User: What chemical problem does this site pose for a binder?

Reply: The target is a (2Fe-2S) ferredoxin domain-containing protein from Methylosinus. Its largely helical site mixes small hydrophobic side chains with glutamates, so a binder must cover a greasy surface while accommodating negative charge. Every structure and binding effect here is computed by a model, not measured.

User: The target sequence is: MDASVASPAVRLLVCLGPRCDERGGGEALLAALREALTVAYAEEWAAGRIVVSTRDCLRHCTREPIARVEPSGDVFSNPRIEELLALVAEALAA

The starting nanobody, numbered sequentially along its chain, is: DVQLQESGGGLVQAGGSLRLSCAASGSEFSFYMMGWWRQAPGKEREFVARILSRGKPKLADSVKGRFTISIDSAENTLALQMNRLKPEDTAVYYCFALKESLYWGQGTQVTVSS

The predicted pose of the binder on its target:
């Protein structure tokens, strides 16, 4: 039997472009998000249901950390970790 | 600053029970999520259980049916009730809590003898 092909229920894209990561804010958000997801949603993470990746630009004018949630396409400026995890929980339940 | 302190660990015979507690200080007891991880000697850390602030628990398959996670609102503590303990449950158990960031306790030893 072939290995199960699983699509992620949710993707989180963190901007590491010069404006989003001006003072390392994008790197800090990425690190905190990965830690929280791998601890709080360990089994879902291991199953590939949650994917976190980076982009160099998300086409936003702020100098704040930026994340985009896919597939919804919603964009969040300076998000709190618990807010992003709540969105992940909703996507996992869908 | 939030500080988490575990208690309730110890030595117990296989088949026995223990109840772990995790108390938080340094802020209101208002976390989005709390839970437990464990690490046995020579092994990678293993997720045990989590519970959302509004009550939906999740337990790892290896402990499902034996362990129960809950929040004790009267004591403002997270609890892990561990029943029918097995030697493979031997580990240091760490509490975690998520609010504006992820917080960890220092861990409590659980040893299950055969």
């Amino acid at each position: 039997m072939d290995a199960s092909v699983a699509s992620p229920a949710v993707r989180l894209l963190v901007c590491l472009g010069p404006r989003c990561d001006e003072r390392g804010g994008g790197e800090a958000l990425l690190a905190a998000l990965r830690e929280a997801l791998t601890v709080a949603y360990a089994e879902e993470w291991a199953a590939g249901r949650i994917v976190v990746s980076t982009r160099d630009c998300l086409r936003h004018c702020t100098r704040e950390p930026i994340a985009r949630v896919e597939p919804s396409g919603d964009v969040f400026s300076n998000p709190r970790i618990e807010e992003l995890l709540a969105l992940v929980a909703e996507a996992l339940a869908a | 600053d939030v500080q988490l302190q575990e208690s309730g660990g110890g030595l117990v015979q296989a088949g026995g029970s223990l109840r772990l507690s995790c108390a938080a200080s340094g802020s209101e007891f208002s976390f989005y999520m709390m839970g437990w991880w464990r690490q046995a000697p020579g092994k990678e850390r293993e997720f045990v259980a989590r519970i959302l602030s509004r009550g939906k628990p999740k337990l790892a398959d290896s402990v499902k049916g034996r362990f129960t996670i809950s929040i004790d609102s009267a004591e403002n503590t997270l609890a892990l009730q561990m029943n029918r303990l097995k030697p493979e449950d031997t580990a240091v158990y760490y509490c975690f809590a998520l609010k504006e960031s992820l917080y960890w306790g220092q861990g409590t030893q659980v040893t299950v003898s055969s």

What does L98K in CDR3 do?

Reply: It is predicted to weaken binding greatly. The binder's L98 rests against target L85, while the lysine design has no reliable docking arrangement. A charge probably suits this hydrophobic spot poorly.

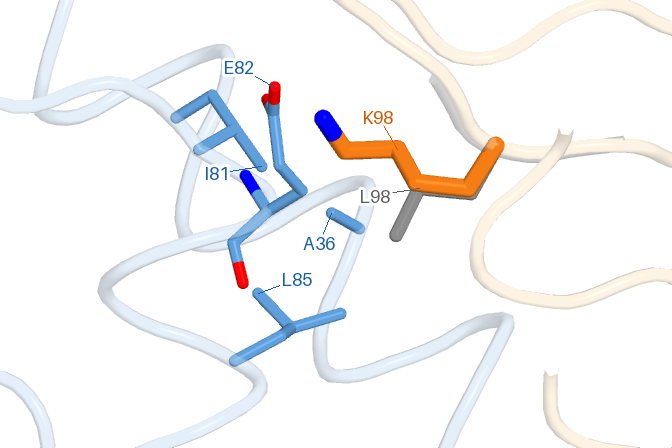
L98K overlaid on the earlier pose near target A36, I81, E82 and L85, with the old side chain gray, the new one orange and target residues blue. These views use one predicted model apiece and draw its polar contacts as dashes; the discussion ignores those that don't recur across predictions.

User: And L98H?

Reply: It underperforms the starting design in silico. Histidine gives up target L85 and only grazes E35 and A36, while binder Y32 and M33 lose contacts with target Y41. A polar ring seems a poor substitute for leucine.

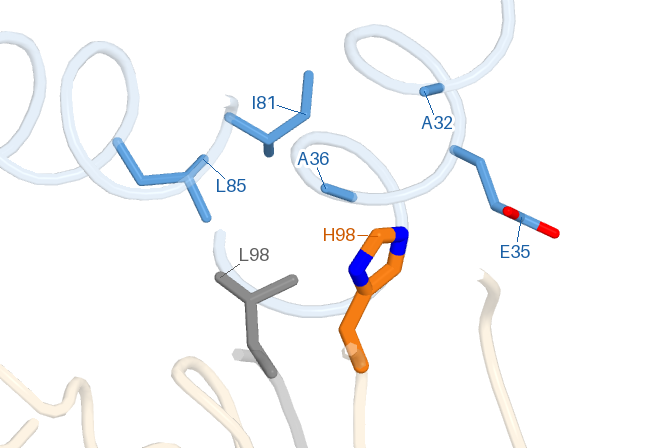
L98H with target E35, A36, I81 and L85.

User: What about L59H in CDR2, with F96V and L102R in CDR3?

Reply: The combination is predicted to be severely damaging. Originally, F96 covers target V39 and A40, L102 meets E35 and V39, and L59 skims E43. The mutant cannot be placed with confidence. Less hydrophobic cover for V39 is a plausible cause, but no single mutation can be blamed.

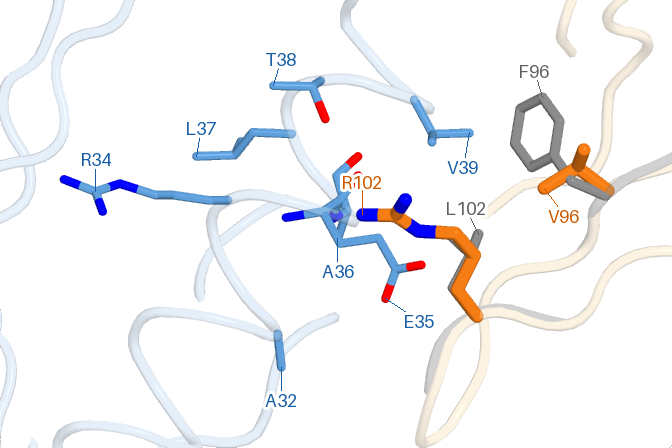
L102R and F96V overlaid on the earlier pose near target E35, A36 and V39.

User: How do R50N and K58H in CDR2 fare with E100Y in CDR3?

Reply: They underperform badly in silico, leaving no dependable pose. R50 normally hydrogen-bonds to the target's A40 backbone, lies against Y41 and forms a salt bridge with E44. K58 pairs with E43, and E100 brushes I81 and E82. Removing both positive charges may be costly, though their effects are not separated.

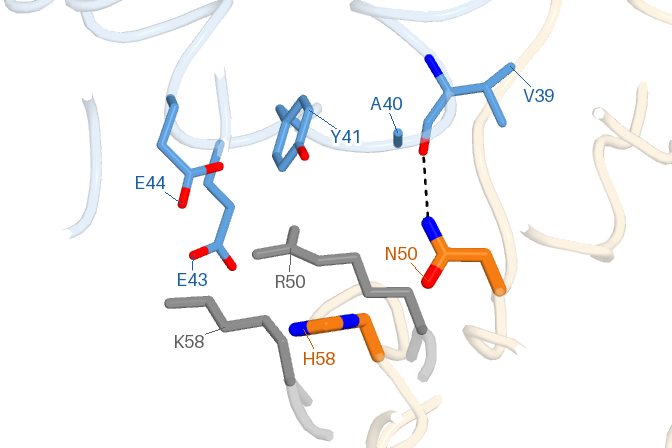
R50N and K58H with target A40, Y41, E43 and E44.

User: What happens with F96W?

Reply: It is predicted to be tolerated, with no clear gain. Tryptophan covers target V39 and A40 as phenylalanine does, suggesting that either aromatic ring serves, although binder Y32 loses its hydrogen bond to Y41. The working design remains the starting sequence.

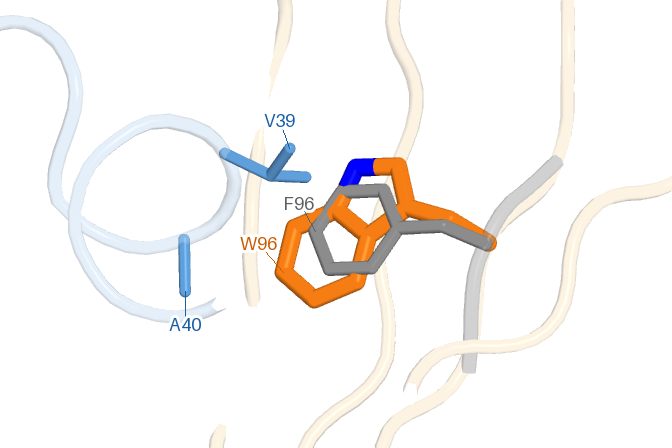
F96W with target V39 and A40.

User: And L102Y?

Reply: Binding is predicted to weaken sharply. Leucine fits against target E35 and V39, but with tyrosine the model finds no convincing pose. The longer, rigid side chain may not fit there.

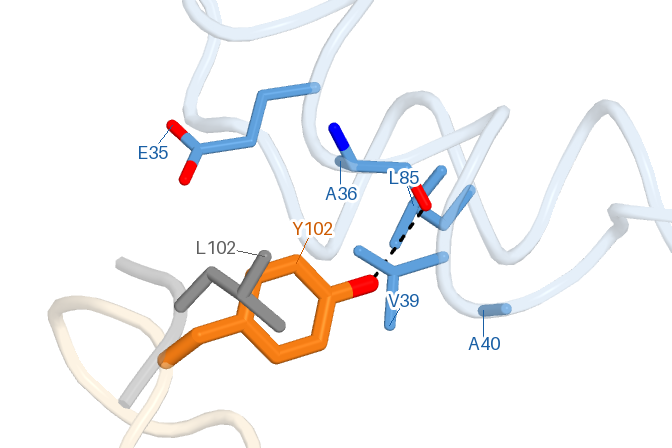
L102Y with target E35, A36 and V39.

User: What does R50M do?

Reply: It underperforms in silico. Methionine touches target A40 and Y41 but can form neither the backbone hydrogen bond nor the E44 salt bridge. The binder shifts, and its new hydrophobic contacts with I81 and L85 apparently do not compensate.

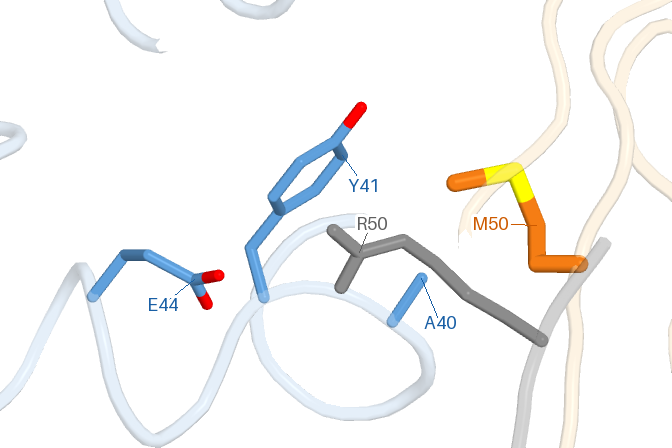
R50M with target A40, Y41 and E44.

User: And R50G?

Reply: This is predicted to be highly damaging. Glycine removes the side chain that reaches target A40, Y41 and E44, and no trustworthy pose remains. Methionine's milder loss suggests that filling this space has some value.

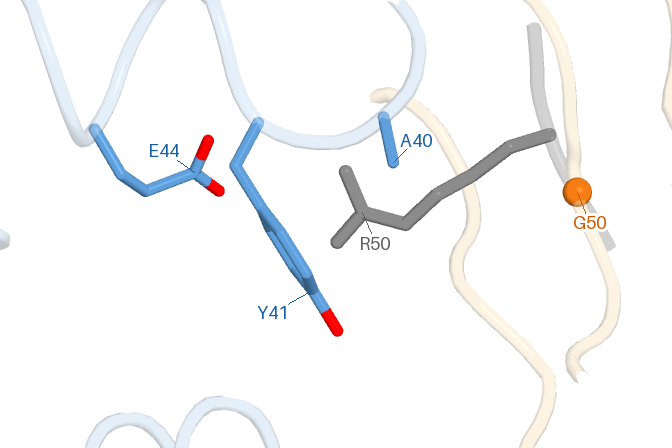
R50G with target A40, Y41 and E44.

User: What about Y32F in CDR1?

Reply: It is predicted to strengthen binding and enters the working design. The ring stays against target E82, L85 and A86, while the hydroxyl and its hydrogen bond to Y41 disappear. This largely hydrophobic patch may prefer a nonpolar ring, since a hydrogen bond must repay the cost of shedding water.

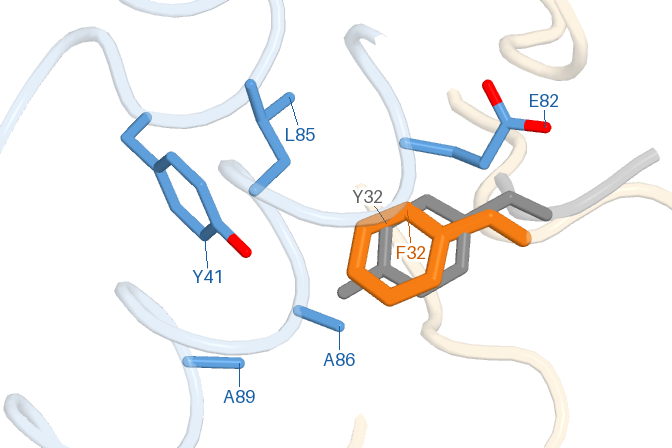
Y32F with target Y41, E82, L85 and A86.

User: How about M33V in CDR1, L52E in CDR2 and E100K in CDR3?

Reply: Together they outperform the working design in silico, so all three are carried forward. V33 keeps methionine's contact with target A40 but lets go of Y41. E52 hydrogen-bonds to Y41, which leucine only skimmed. K100, like the glutamate it replaces, hardly reaches I81 and E82. The new bond or reduced repulsion near E82 could help, but neither is isolated.

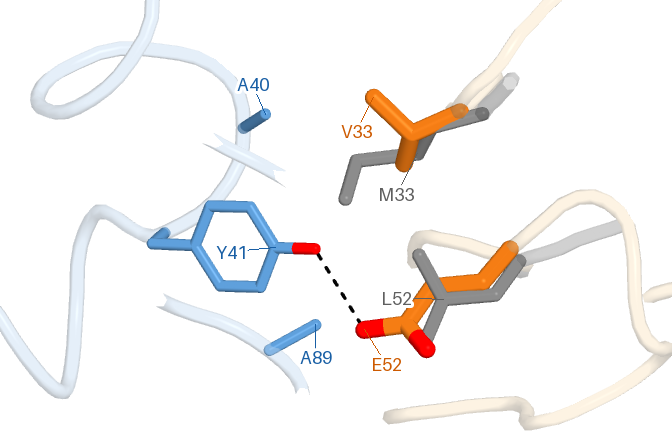
M33V and L52E with target A40, Y41 and A89.

User: What of F29H in CDR1, with L98I and K99D in CDR3?

Reply: They are predicted to be roughly neutral and are not kept. Binder position 29 has no steady target contact either way, and 99 only brushes E82. L98, which now touches target A36, I81, E82 and L85, becomes an isoleucine that retains A36 and L85, apparently enough.

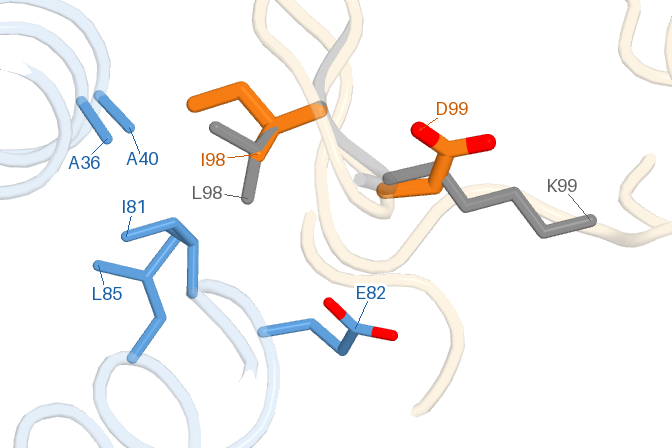
L98I and K99D with target A36, I81, E82 and L85.

User: And K58H alone?

Reply: It performs on a par with the working design in silico. A hydrogen bond to target E43 replaces the salt bridge, so a full positive charge seems unnecessary. This points toward R50N or E100Y in the earlier combined loss, although the background differs. K58 stays.

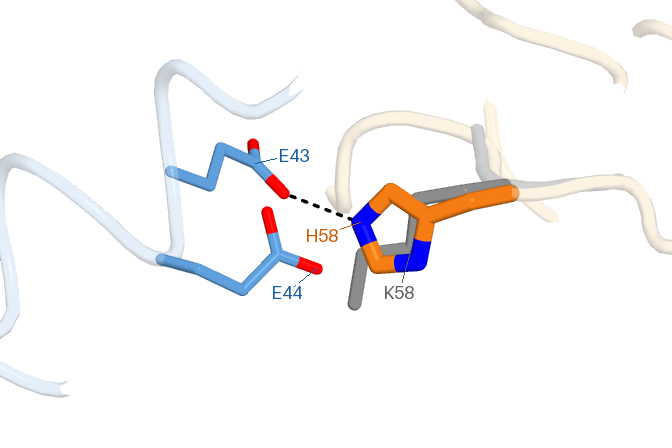
K58H with target E43 and E44.

User: What does K100N change?

Reply: Predicted binding is essentially unchanged, so K100 remains. Where lysine barely reaches the target, asparagine touches R80, hydrogen-bonds to the I81 backbone and uses its own backbone to bond with E82. These added contacts bring no evident benefit, perhaps because water serves those groups equally well.

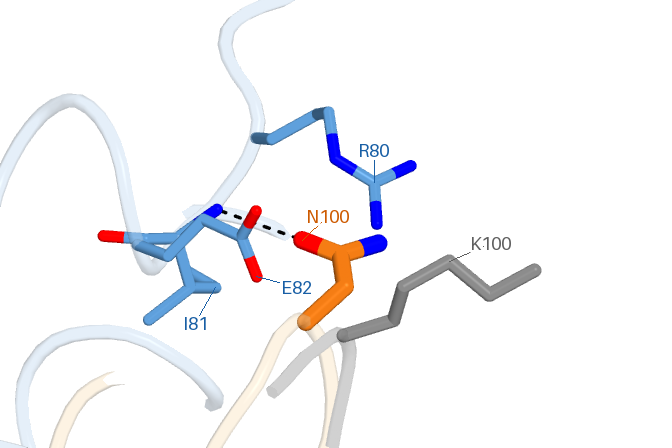
K100N with target R80, I81 and E82.

User: What about F96N, L98W and K100P together in CDR3?

Reply: They are predicted to weaken binding drastically, and the docking becomes uncertain. Asparagine removes the ring over target V39 and A40, tryptophan adds bulk near L85, and proline constrains the loop near I81 and E82. Any of these could contribute.

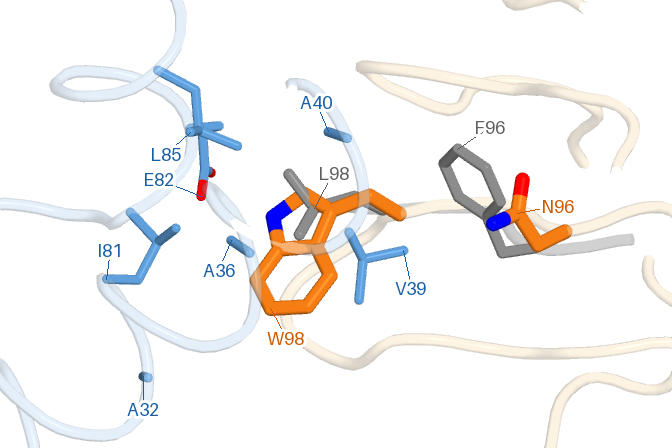
L98W and F96N with target A36, V39, A40 and L85.

User: How does R50K fare?

Reply: It underperforms by a wide margin in silico. Lysine keeps the target A40 backbone bond and E44 salt bridge but loses Y41. The pose shifts, binder W37 and F47 leave target A42, and binder E52 comes close to the like-charged E44. Charge alone seems insufficient, and arginine's reach and flat guanidinium group may set the binder's position.

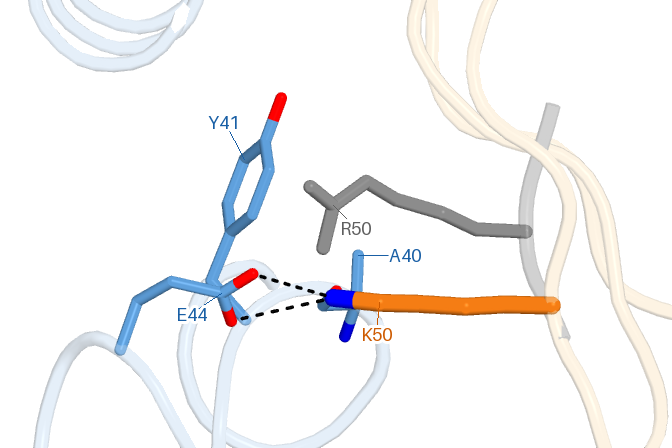
R50K with target A40, Y41 and E44.

User: And L98I by itself?

Reply: It is predicted to be tolerated, without improvement, so leucine stays. Isoleucine again holds target A36 and L85 while releasing I81 and E82. Set beside lysine and histidine, this suggests that aliphatic character matters more than exact branching.

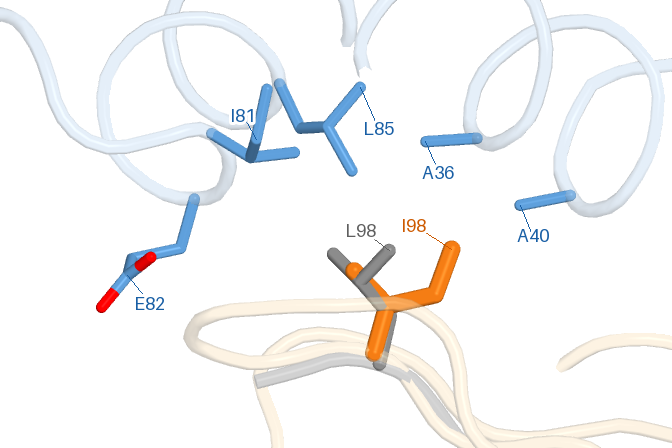
L98I with target A36, I81, E82 and L85.

User: Which design is best overall, and what does this target want?

Reply: The design carrying Y32F, M33V, L52E and E100K outperforms the start in silico and has a confidently modelled interface.

Its sequence is: DVQLQESGGGLVQAGGSLRLSCAASGSEFSFFVMGWWRQAPGKEREFVARIESRGKPKLADSVKGRFTISIDSAENTLALQMNRLKPEDTAVYYCFALKKSLYWGQGTQVTVSS

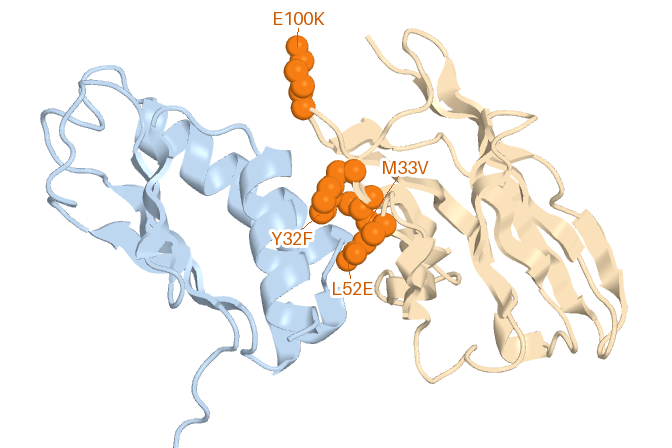
The final complex, with the target pale blue, the binder pale orange and mutated side chains as orange spheres.

The predictions favor hydrophobic cover for the target's V39, A40 and L85. On the binder, that means phenylalanine at 32, an aromatic ring at 96, leucine or isoleucine at 98, and leucine at 102. Framework residues W37, F47 and W104 also meet the target's V39 to E43 stretch, though they are never varied.

For polar contacts, the predictions favor arginine at binder position 50, spanning target A40, Y41 and E44, and accept lysine or histidine at 58 facing E43. V33, E52 and K100 are supported only as a group, while 29, 99 and 100 appear more forgiving. The changes predicted to be worth avoiding are replacing R50, even with lysine, putting lysine or histidine at 98, and placing tyrosine at 102.